Q: The target is a putative transcriptional regulator from Pseudomonadota.

Target sequence: MSKPSVPWCSVSATVDVISGKWKPTILYYLKDQPRRFNELRRLTPYITQRMLTLQLRALENDGIISRTVLGQVPPSVEYAITDRGLTLAPLLDQMGDWGEAYVRRSEEGAAREDATAPTSTAGSAAPRS

Starting minibinder: PPPPTPEEEALIDRIYSAKEVIEVYQEELQALAASGADDEERRRELIANIAEQERILREAKAELQRRRRERARQ

In silico complex, binder last:
């Protein structure tokens, strides 16, 4: 979503900032302390280096994190959440709560379906998907 | 493939950190050019710093490659 051609929505602005699989995770680790790229890489071992860089760049471009050169020999760059970025933490917590409840309802539905005795469909052990 | 040794990990870290520093300085150079600021001293400093980081990057990559080749022979 590059540019809205319709009336701007404040919820959409928030989604544009935090959307993506890894941005909330990165912000989770930055909310407590600044971190170097290699520290973030070790904290998120299943994110490729390329993907981590892209996510950090997007967050920086949106003003949510900052990037500071700490040293040149040896080279070192530190990422820190900004004051604006810190305001997202309670929102991310609320989204996490909603998502947990959503997944729980889905798991309860699946568990109820799995717990259905075979007597409701004689000779059929599992649904086809 | 075998996991990196601690020495190889340090080289990988240096490679990525040098790339990050280069990117920061290149963005600052671009901002100076776009703003029309006449800060020749800062521009020269950024160019020199980028060149040094590129040297560090090349050396770390070459050393990492050398260590990997040596381990492959063993």
């Amino acid at each position: 979503m590059s540019k809205p051609s319709v009336p701007w929505c404040s919820v959409s602005a928030t989604v544009d900032v935090i959307s993506g699989k890894w941005k909330p995770t990165i912000l989770y680790y930055l909310k407590d302390q600044p971190r170097r790229f290699n520290e973030l890489r070790r904290l998120t071992p299943y994110i490729t280096q390329r993907m981590l860089t892209l996510q950090l760049r997007a967050l920086e471009n949106d003003g949510i994190i900052s990037r500071t050169v700490l040293g040149q020999v040896p080279p070192s760059v530190e990422y820190a959440i900004t004051d604006r970025g810190l305001t997202l933490a309670p929102l991310l917590d609320q989204m996490g709560d909603w998502g947990e409840a959503y997944v729980r309802r889905s798991e309860e539905g699946a568990a109820r379906e799995d717990a259905t005795a075979p007597t409701s469909t004689a000779g059929s052990a599992a649904p086809r998907s | 493939p075998p996991p990196p040794t601690p020495e190889e990990e340090a080289l990988i870290d240096r490679i990525y950190s040098a790339k990050e520093v280069i990117e920061v300085y290149q963005e600052e150079l671009q901002a100076l050019a776009a703003s029309g600021a006449d800060d020749e001293e800062r521009r020269r400093e950024l160019i020199a710093n980028i060149a040094e980081q590129e040297r560090i990057l090349r050396e770390a990559k070459a050393e990492l490659q050398r260590r990997r080749r040596e381990r492959a022979r063993q």

All structures and outcomes here are computed predictions, and none has been confirmed by experiment.

The first step makes two swaps in the binder's first helix, R14->D and V21->L. What happens?

A: R14 rests against the target's P75, and V21 sits among the target's V69, P75 and V77. Computed binding goes down sharply, and the starting design stays the running best. No reliable bound arrangement emerges, so contacts cannot explain the drop. Leucine may crowd the valine's site, but either swap could be responsible.

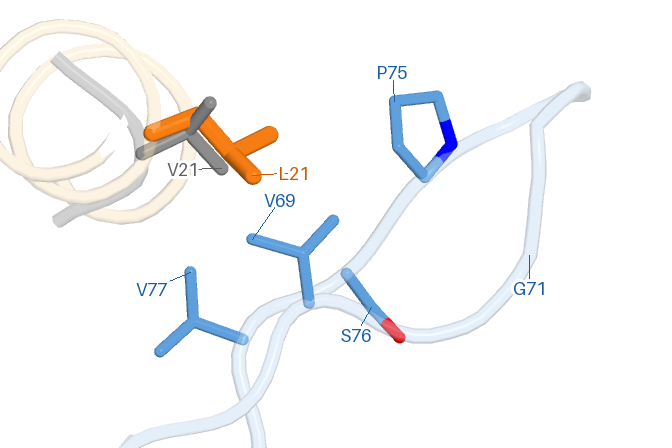
V21->L beside target V69, P75 and V77, with the old side chain gray, the new one orange and target residues blue. Dashes in these pictures mark polar contacts in a single prediction; only those that persist from model to model count as bonds in the text.

Q: What about Y16->A with E23->M, on the same helix?

A: Y16 lies against target F37 and Q49, while E23 forms salt bridges with target R57 and R67. Computed binding goes up, and both swaps enter the running best. A16 touches target R41 and makes a backbone hydrogen bond with target Q49. M23 meets target T53, and the binder's E27 now leans on target R57. Less bulk at 16 or a flexible nonpolar chain at 23 may help the helix settle.

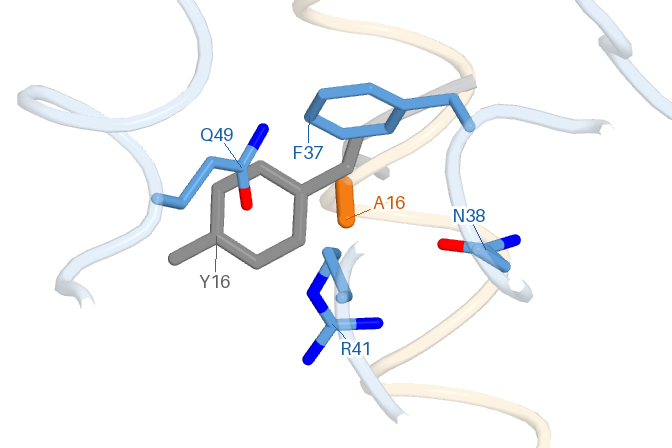
Y16->A with target F37, N38, R41 and Q49.

Q: How does I12->N fare?

A: I12 only grazes the target's R41. Computed binding is essentially unchanged, so the swap is left behind. Asparagine makes the same glancing contact, which suggests that this position adds little to the interface.

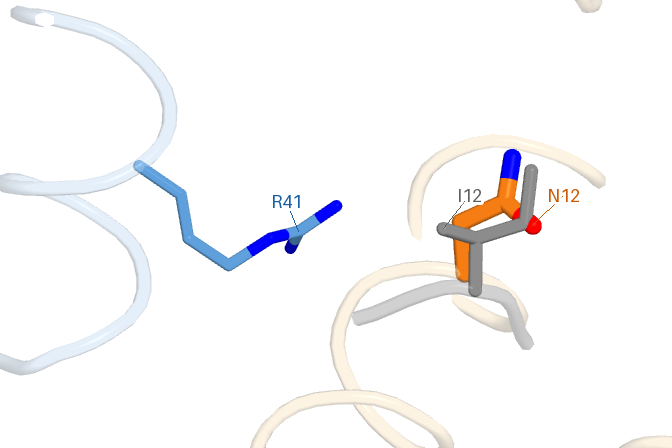
I12->N next to target R41.

Q: And putting tryptophan in both helices, with S17->W and Q53->W?

A: S17 hydrogen-bonds to target N38 and touches target P75. Q53, on the binder's second helix, bonds to the backbone of Q72 in a target loop. Computed binding goes down steeply, and the complex is too uncertain to read contacts from. One or both large rings may lack room beside that loop.

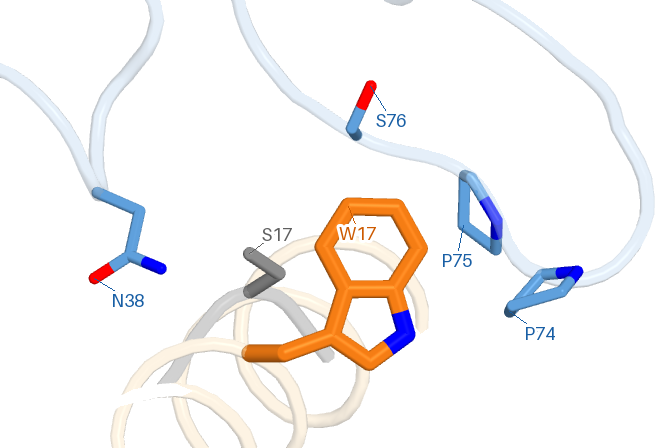
S17->W among target N38, P74, P75 and S76.

Q: What comes of E20->S with Y25->H?

A: E20 nestles against target F37, V77 and Y79, with hydrogen bonds to target T53 and Y79. Y25 lies on target V69 and Q72 and bonds to the latter. The pair sends computed binding far down. S20 reaches only target F37, while H25 keeps the V69 contact and the Q72 bond. Serine's short reach is the likelier cause, though this step does not separate the swaps.

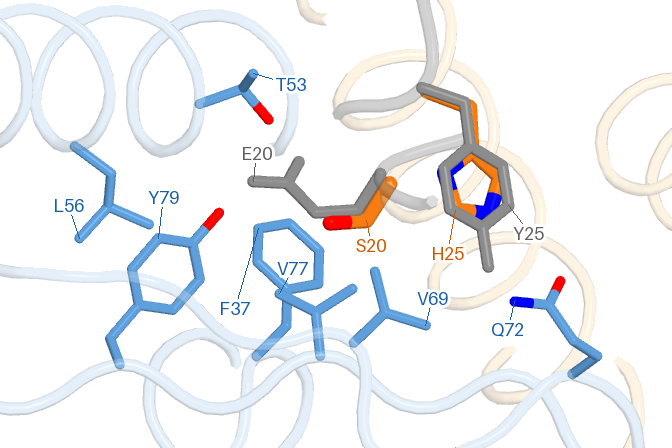
E20->S and Y25->H with target F37, T53, V69, Q72, V77 and Y79.

Q: What does V21->N do alone?

A: V21 occupies the nonpolar patch formed by target V69, P75 and V77. With asparagine there, computed binding goes down. N21 keeps only the P75 contact, and the binder shifts: its V24 and Y25 move onto that proline, its R14 and S17 leave it, and its E20 loses the bond to target T53. A polar amide probably suits this patch poorly, since it must shed water without gaining a bonding partner.

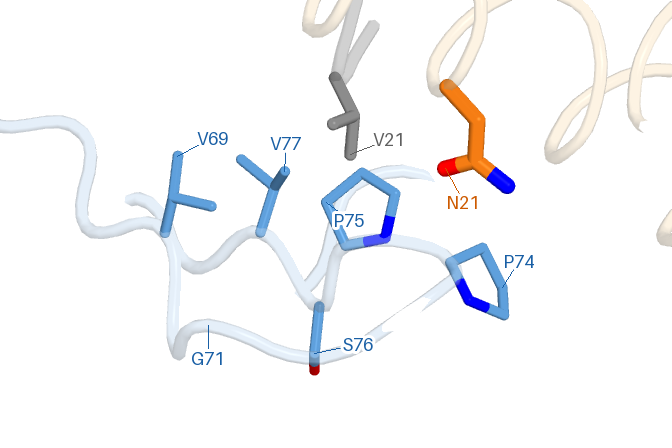
V21->N near target V69, P75 and V77.

Q: How about V24->S together with E27->D?

A: V24 touches target R67 and V69. E27 pairs with target R57 and R67, but also lies near the target's negatively charged E60. Computed binding holds about level, and the running best stays as it is. S24 gives up target V69 and hydrogen-bonds to R67, while D27 keeps both salt bridges without the close approach to E60. A loss and a gain may be cancelling.

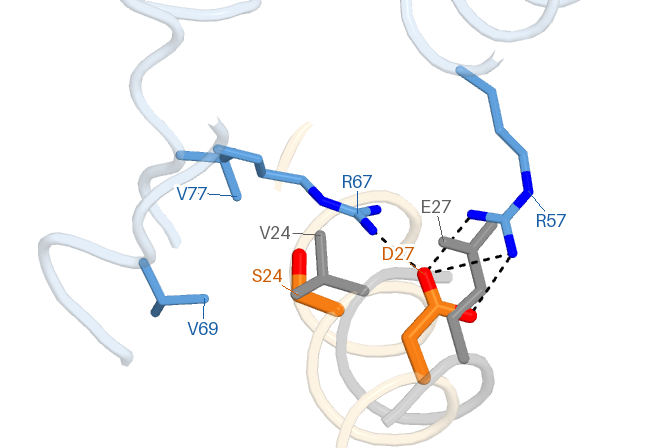
V24->S and E27->D facing target R57, R67, V69 and V77.

Q: What follows from E20->I and V24->M?

A: E20 supplies the hydrogen bonds to target T53 and Y79, and V24 rests on the target strand carrying R67 and V69. Computed binding goes down by a wide margin. I20 touches target F37, T53 and V77 but cannot make those bonds. M24 extends to target V77, while the binder's V21 loses that contact and both V21 and Y25 leave target V69. Missing bonds, crowding by methionine or both could explain it.

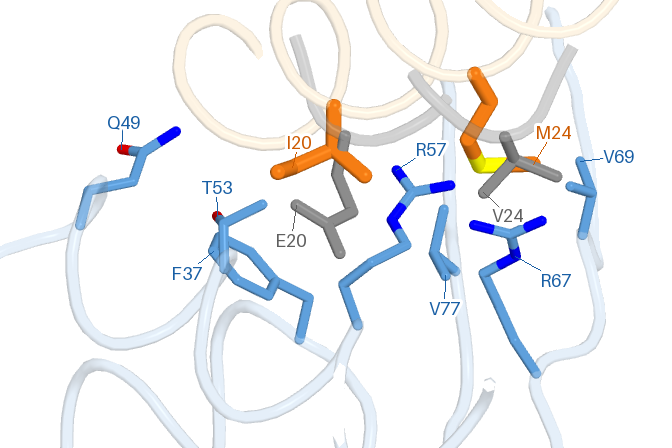
E20->I and V24->M with target F37, T53, R67, V69 and V77.

Q: And S17->D with Y25->L?

A: S17 engages target N38 and P75, and Y25 spans target V69 and Q72. Here computed binding goes down. D17 keeps serine's contacts, but L25 only brushes target Q72, and neither it nor the binder's V21 reaches target V69. Losing tyrosine's ring and hydrogen bond is a plausible cause, although the new charge at 17 may also cost something.

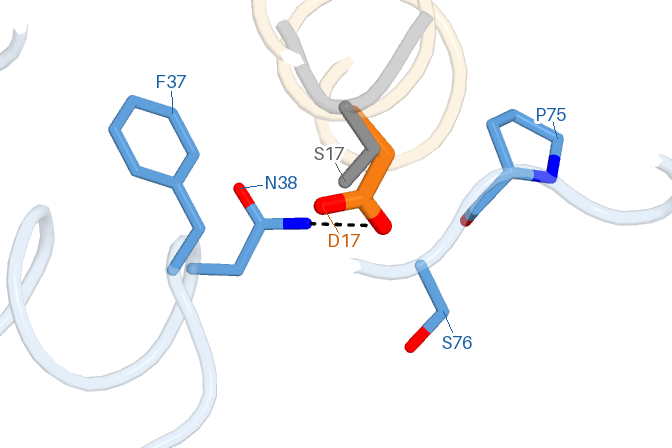
S17->D beside target F37, N38, P75 and S76.

Q: What happens when E27->D is paired with L11->A?

A: L11 has no lasting contact with the target, and E27 bridges target R57 and R67 close to E60. Computed binding goes up, so both swaps join A16 and M23 in the running best. A11 also stays clear of the interface. D27 holds both salt bridges, rests against target R67 and is no longer close to E60. The shorter acid may keep the attraction with less repulsion, but a contribution from A11 cannot be excluded.

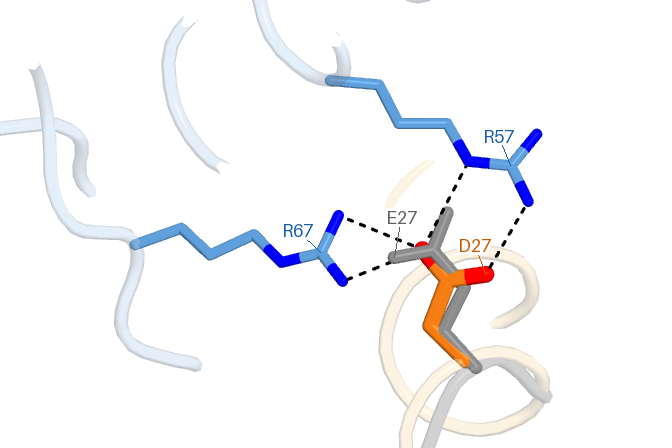
E27->D with target R57 and R67.

Q: What do two lysines do, M23->K and Q53->K?

A: M23 now lies against target T53 and R57, and Q53 bonds to the backbone of target Q72. Computed binding goes down heavily. K23 places a positive charge beside target R57. K53 still bonds to target Q72 and touches P75, but the binder's S17 and A18 lose that proline, and S17 loses its bond to target N38. Charge repulsion and a disturbed fit at the loop may both contribute.

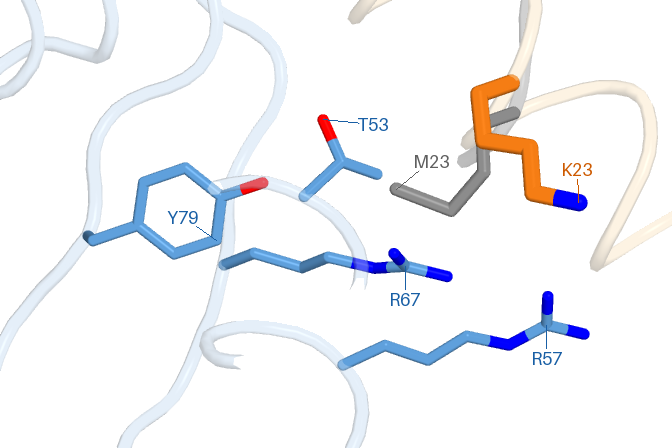
M23->K near target T53, R57, R67 and Y79.

Q: How does V24->S behave by itself?

A: In the running best, V24 touches target R67, V69 and V77. This swap takes computed binding down. S24 again bonds to target R67 but misses both valines, and the binder's D27 no longer rests against that arginine. In this setting the hydrogen bond apparently does not repay the lost packing, a cost that E27->D may have masked earlier.

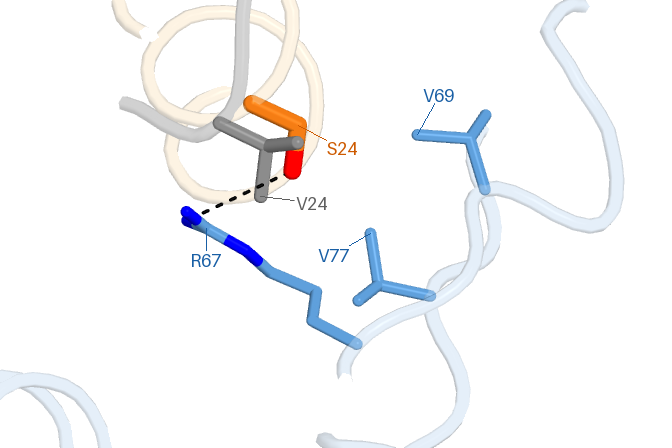
V24->S against target R67, V69 and V77.

Q: What about I12->L with E20->A?

A: I12 skims target R41, while E20 contacts target F37, T53 and V77 and bonds to T53 and Y79. Computed binding goes down with this pair. L12 is as peripheral as isoleucine, and A20 keeps target F37 and V77 but makes neither bond. As with serine and isoleucine at 20, the missing bonds are the likely problem.

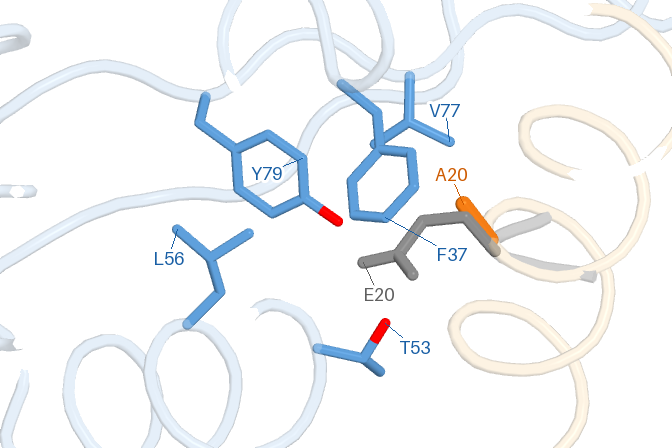
E20->A among target F37, T53, L56, V77 and Y79.

Q: What is the effect of D13->I?

A: D13 forms salt bridges with target R41 and R42, and meets target N38 through packing and a backbone hydrogen bond. Computed binding goes down a long way. I13 retains the N38 contacts but loses both salt bridges, and farther off the binder's Y25 and Q53 lose their bonds to target Q72. The negative charge seems to anchor this end of the interface and help align the rest.

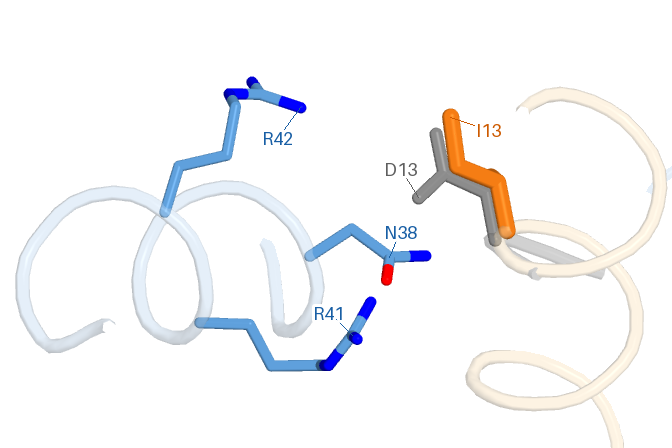
D13->I beside target N38, R41 and R42.

Q: And E20->Q?

A: E20 sits against target F37, T53 and V77, bonded to T53 and Y79. Computed binding goes up, and Q20 becomes part of the running best. Glutamine keeps both bonds and touches target F37 and V77, although the binder's V21 loses its V77 contact. A neutral amide with glutamate's reach is probably easier to bury in this partly nonpolar site.

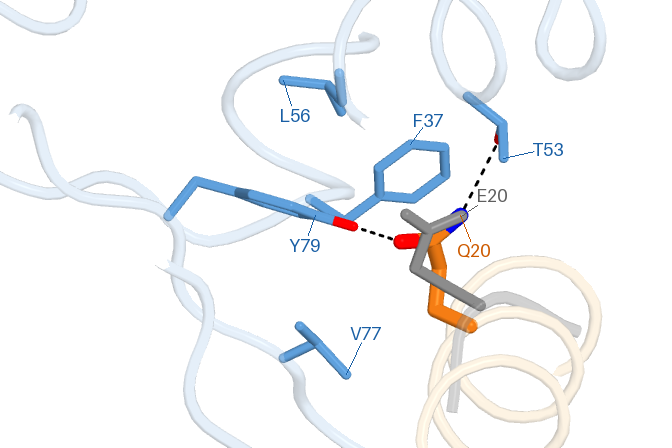
E20->Q with target F37, T53, L56, V77 and Y79.

Q: What does K19->E do alongside V24->S?

A: K19 hardly reaches target Q49, and V24 covers target R67, V69 and V77. Computed binding stays about the same, so neither swap is kept. E19 gains a hydrogen bond to target Q49 and S24 one to target R67, while the binder's S17 and A18 lose their target contacts. The bond from E19 may offset the cost of removing valine.

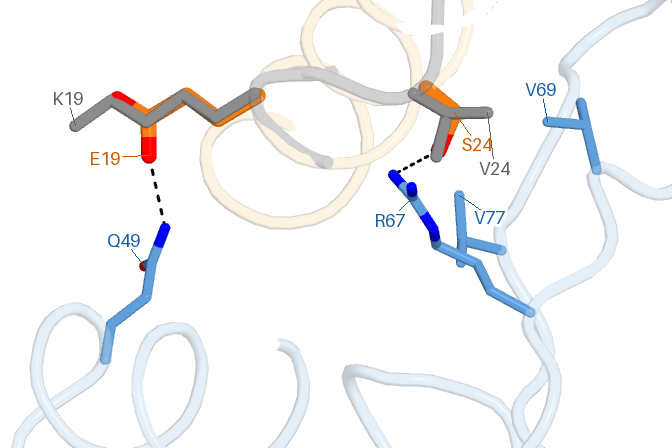
K19->E and V24->S near target Q49, R67, V69 and V77.

Q: Which design is best overall?

A: It carries L11->A, Y16->A, E20->Q, E23->M and E27->D. From the start to this design, computed binding goes up greatly, and the interface is predicted with confidence.

Its sequence: PPPPTPEEEAAIDRIASAKQVIMVYQDELQALAASGADDEERRRELIANIAEQERILREAKAELQRRRRERARQ

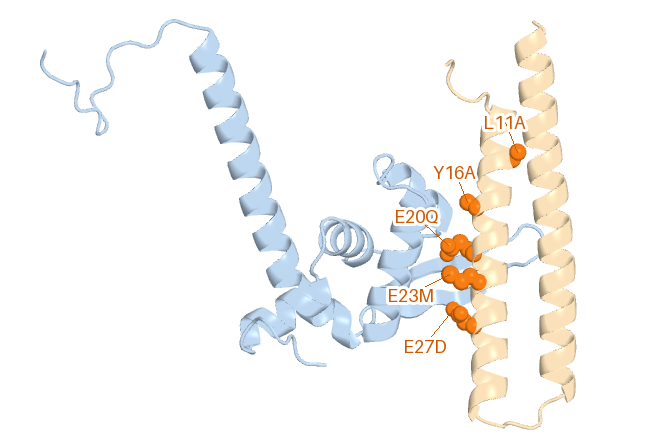
The whole final complex, with the target pale blue, the binder pale orange and side chains that differ from the start as orange spheres.

Q: What does this target want from a binder?

A: The predictions favor a helix with an acid at each end of its binding face: D13 for target R41 and R42, and D27 for target R57 and R67. Between them, they favor a side chain at 20 long enough to hydrogen-bond to target T53 and Y79, with neutral glutamine ahead of glutamate. Compact nonpolar valines at 21 and 24 cover the target's V69, P75 and V77.

Other preferences, like that for aspartate over glutamate at 27, rest on paired swaps and are less certain. On the binder they are a small A16 by target F37 and R41, a small polar S17 by target N38, nonpolar M23 by target T53, and Y25 and Q53 bonding to target Q72.

The predictions argue against removing the charge at 13, giving up the hydrogen bonds at 20 or putting a polar residue at 21, and serine at 24 at best breaks even. More tentatively, they discourage tryptophans beside the target's loop, extra bulk at 21 or 24, and a positive charge next to target R57.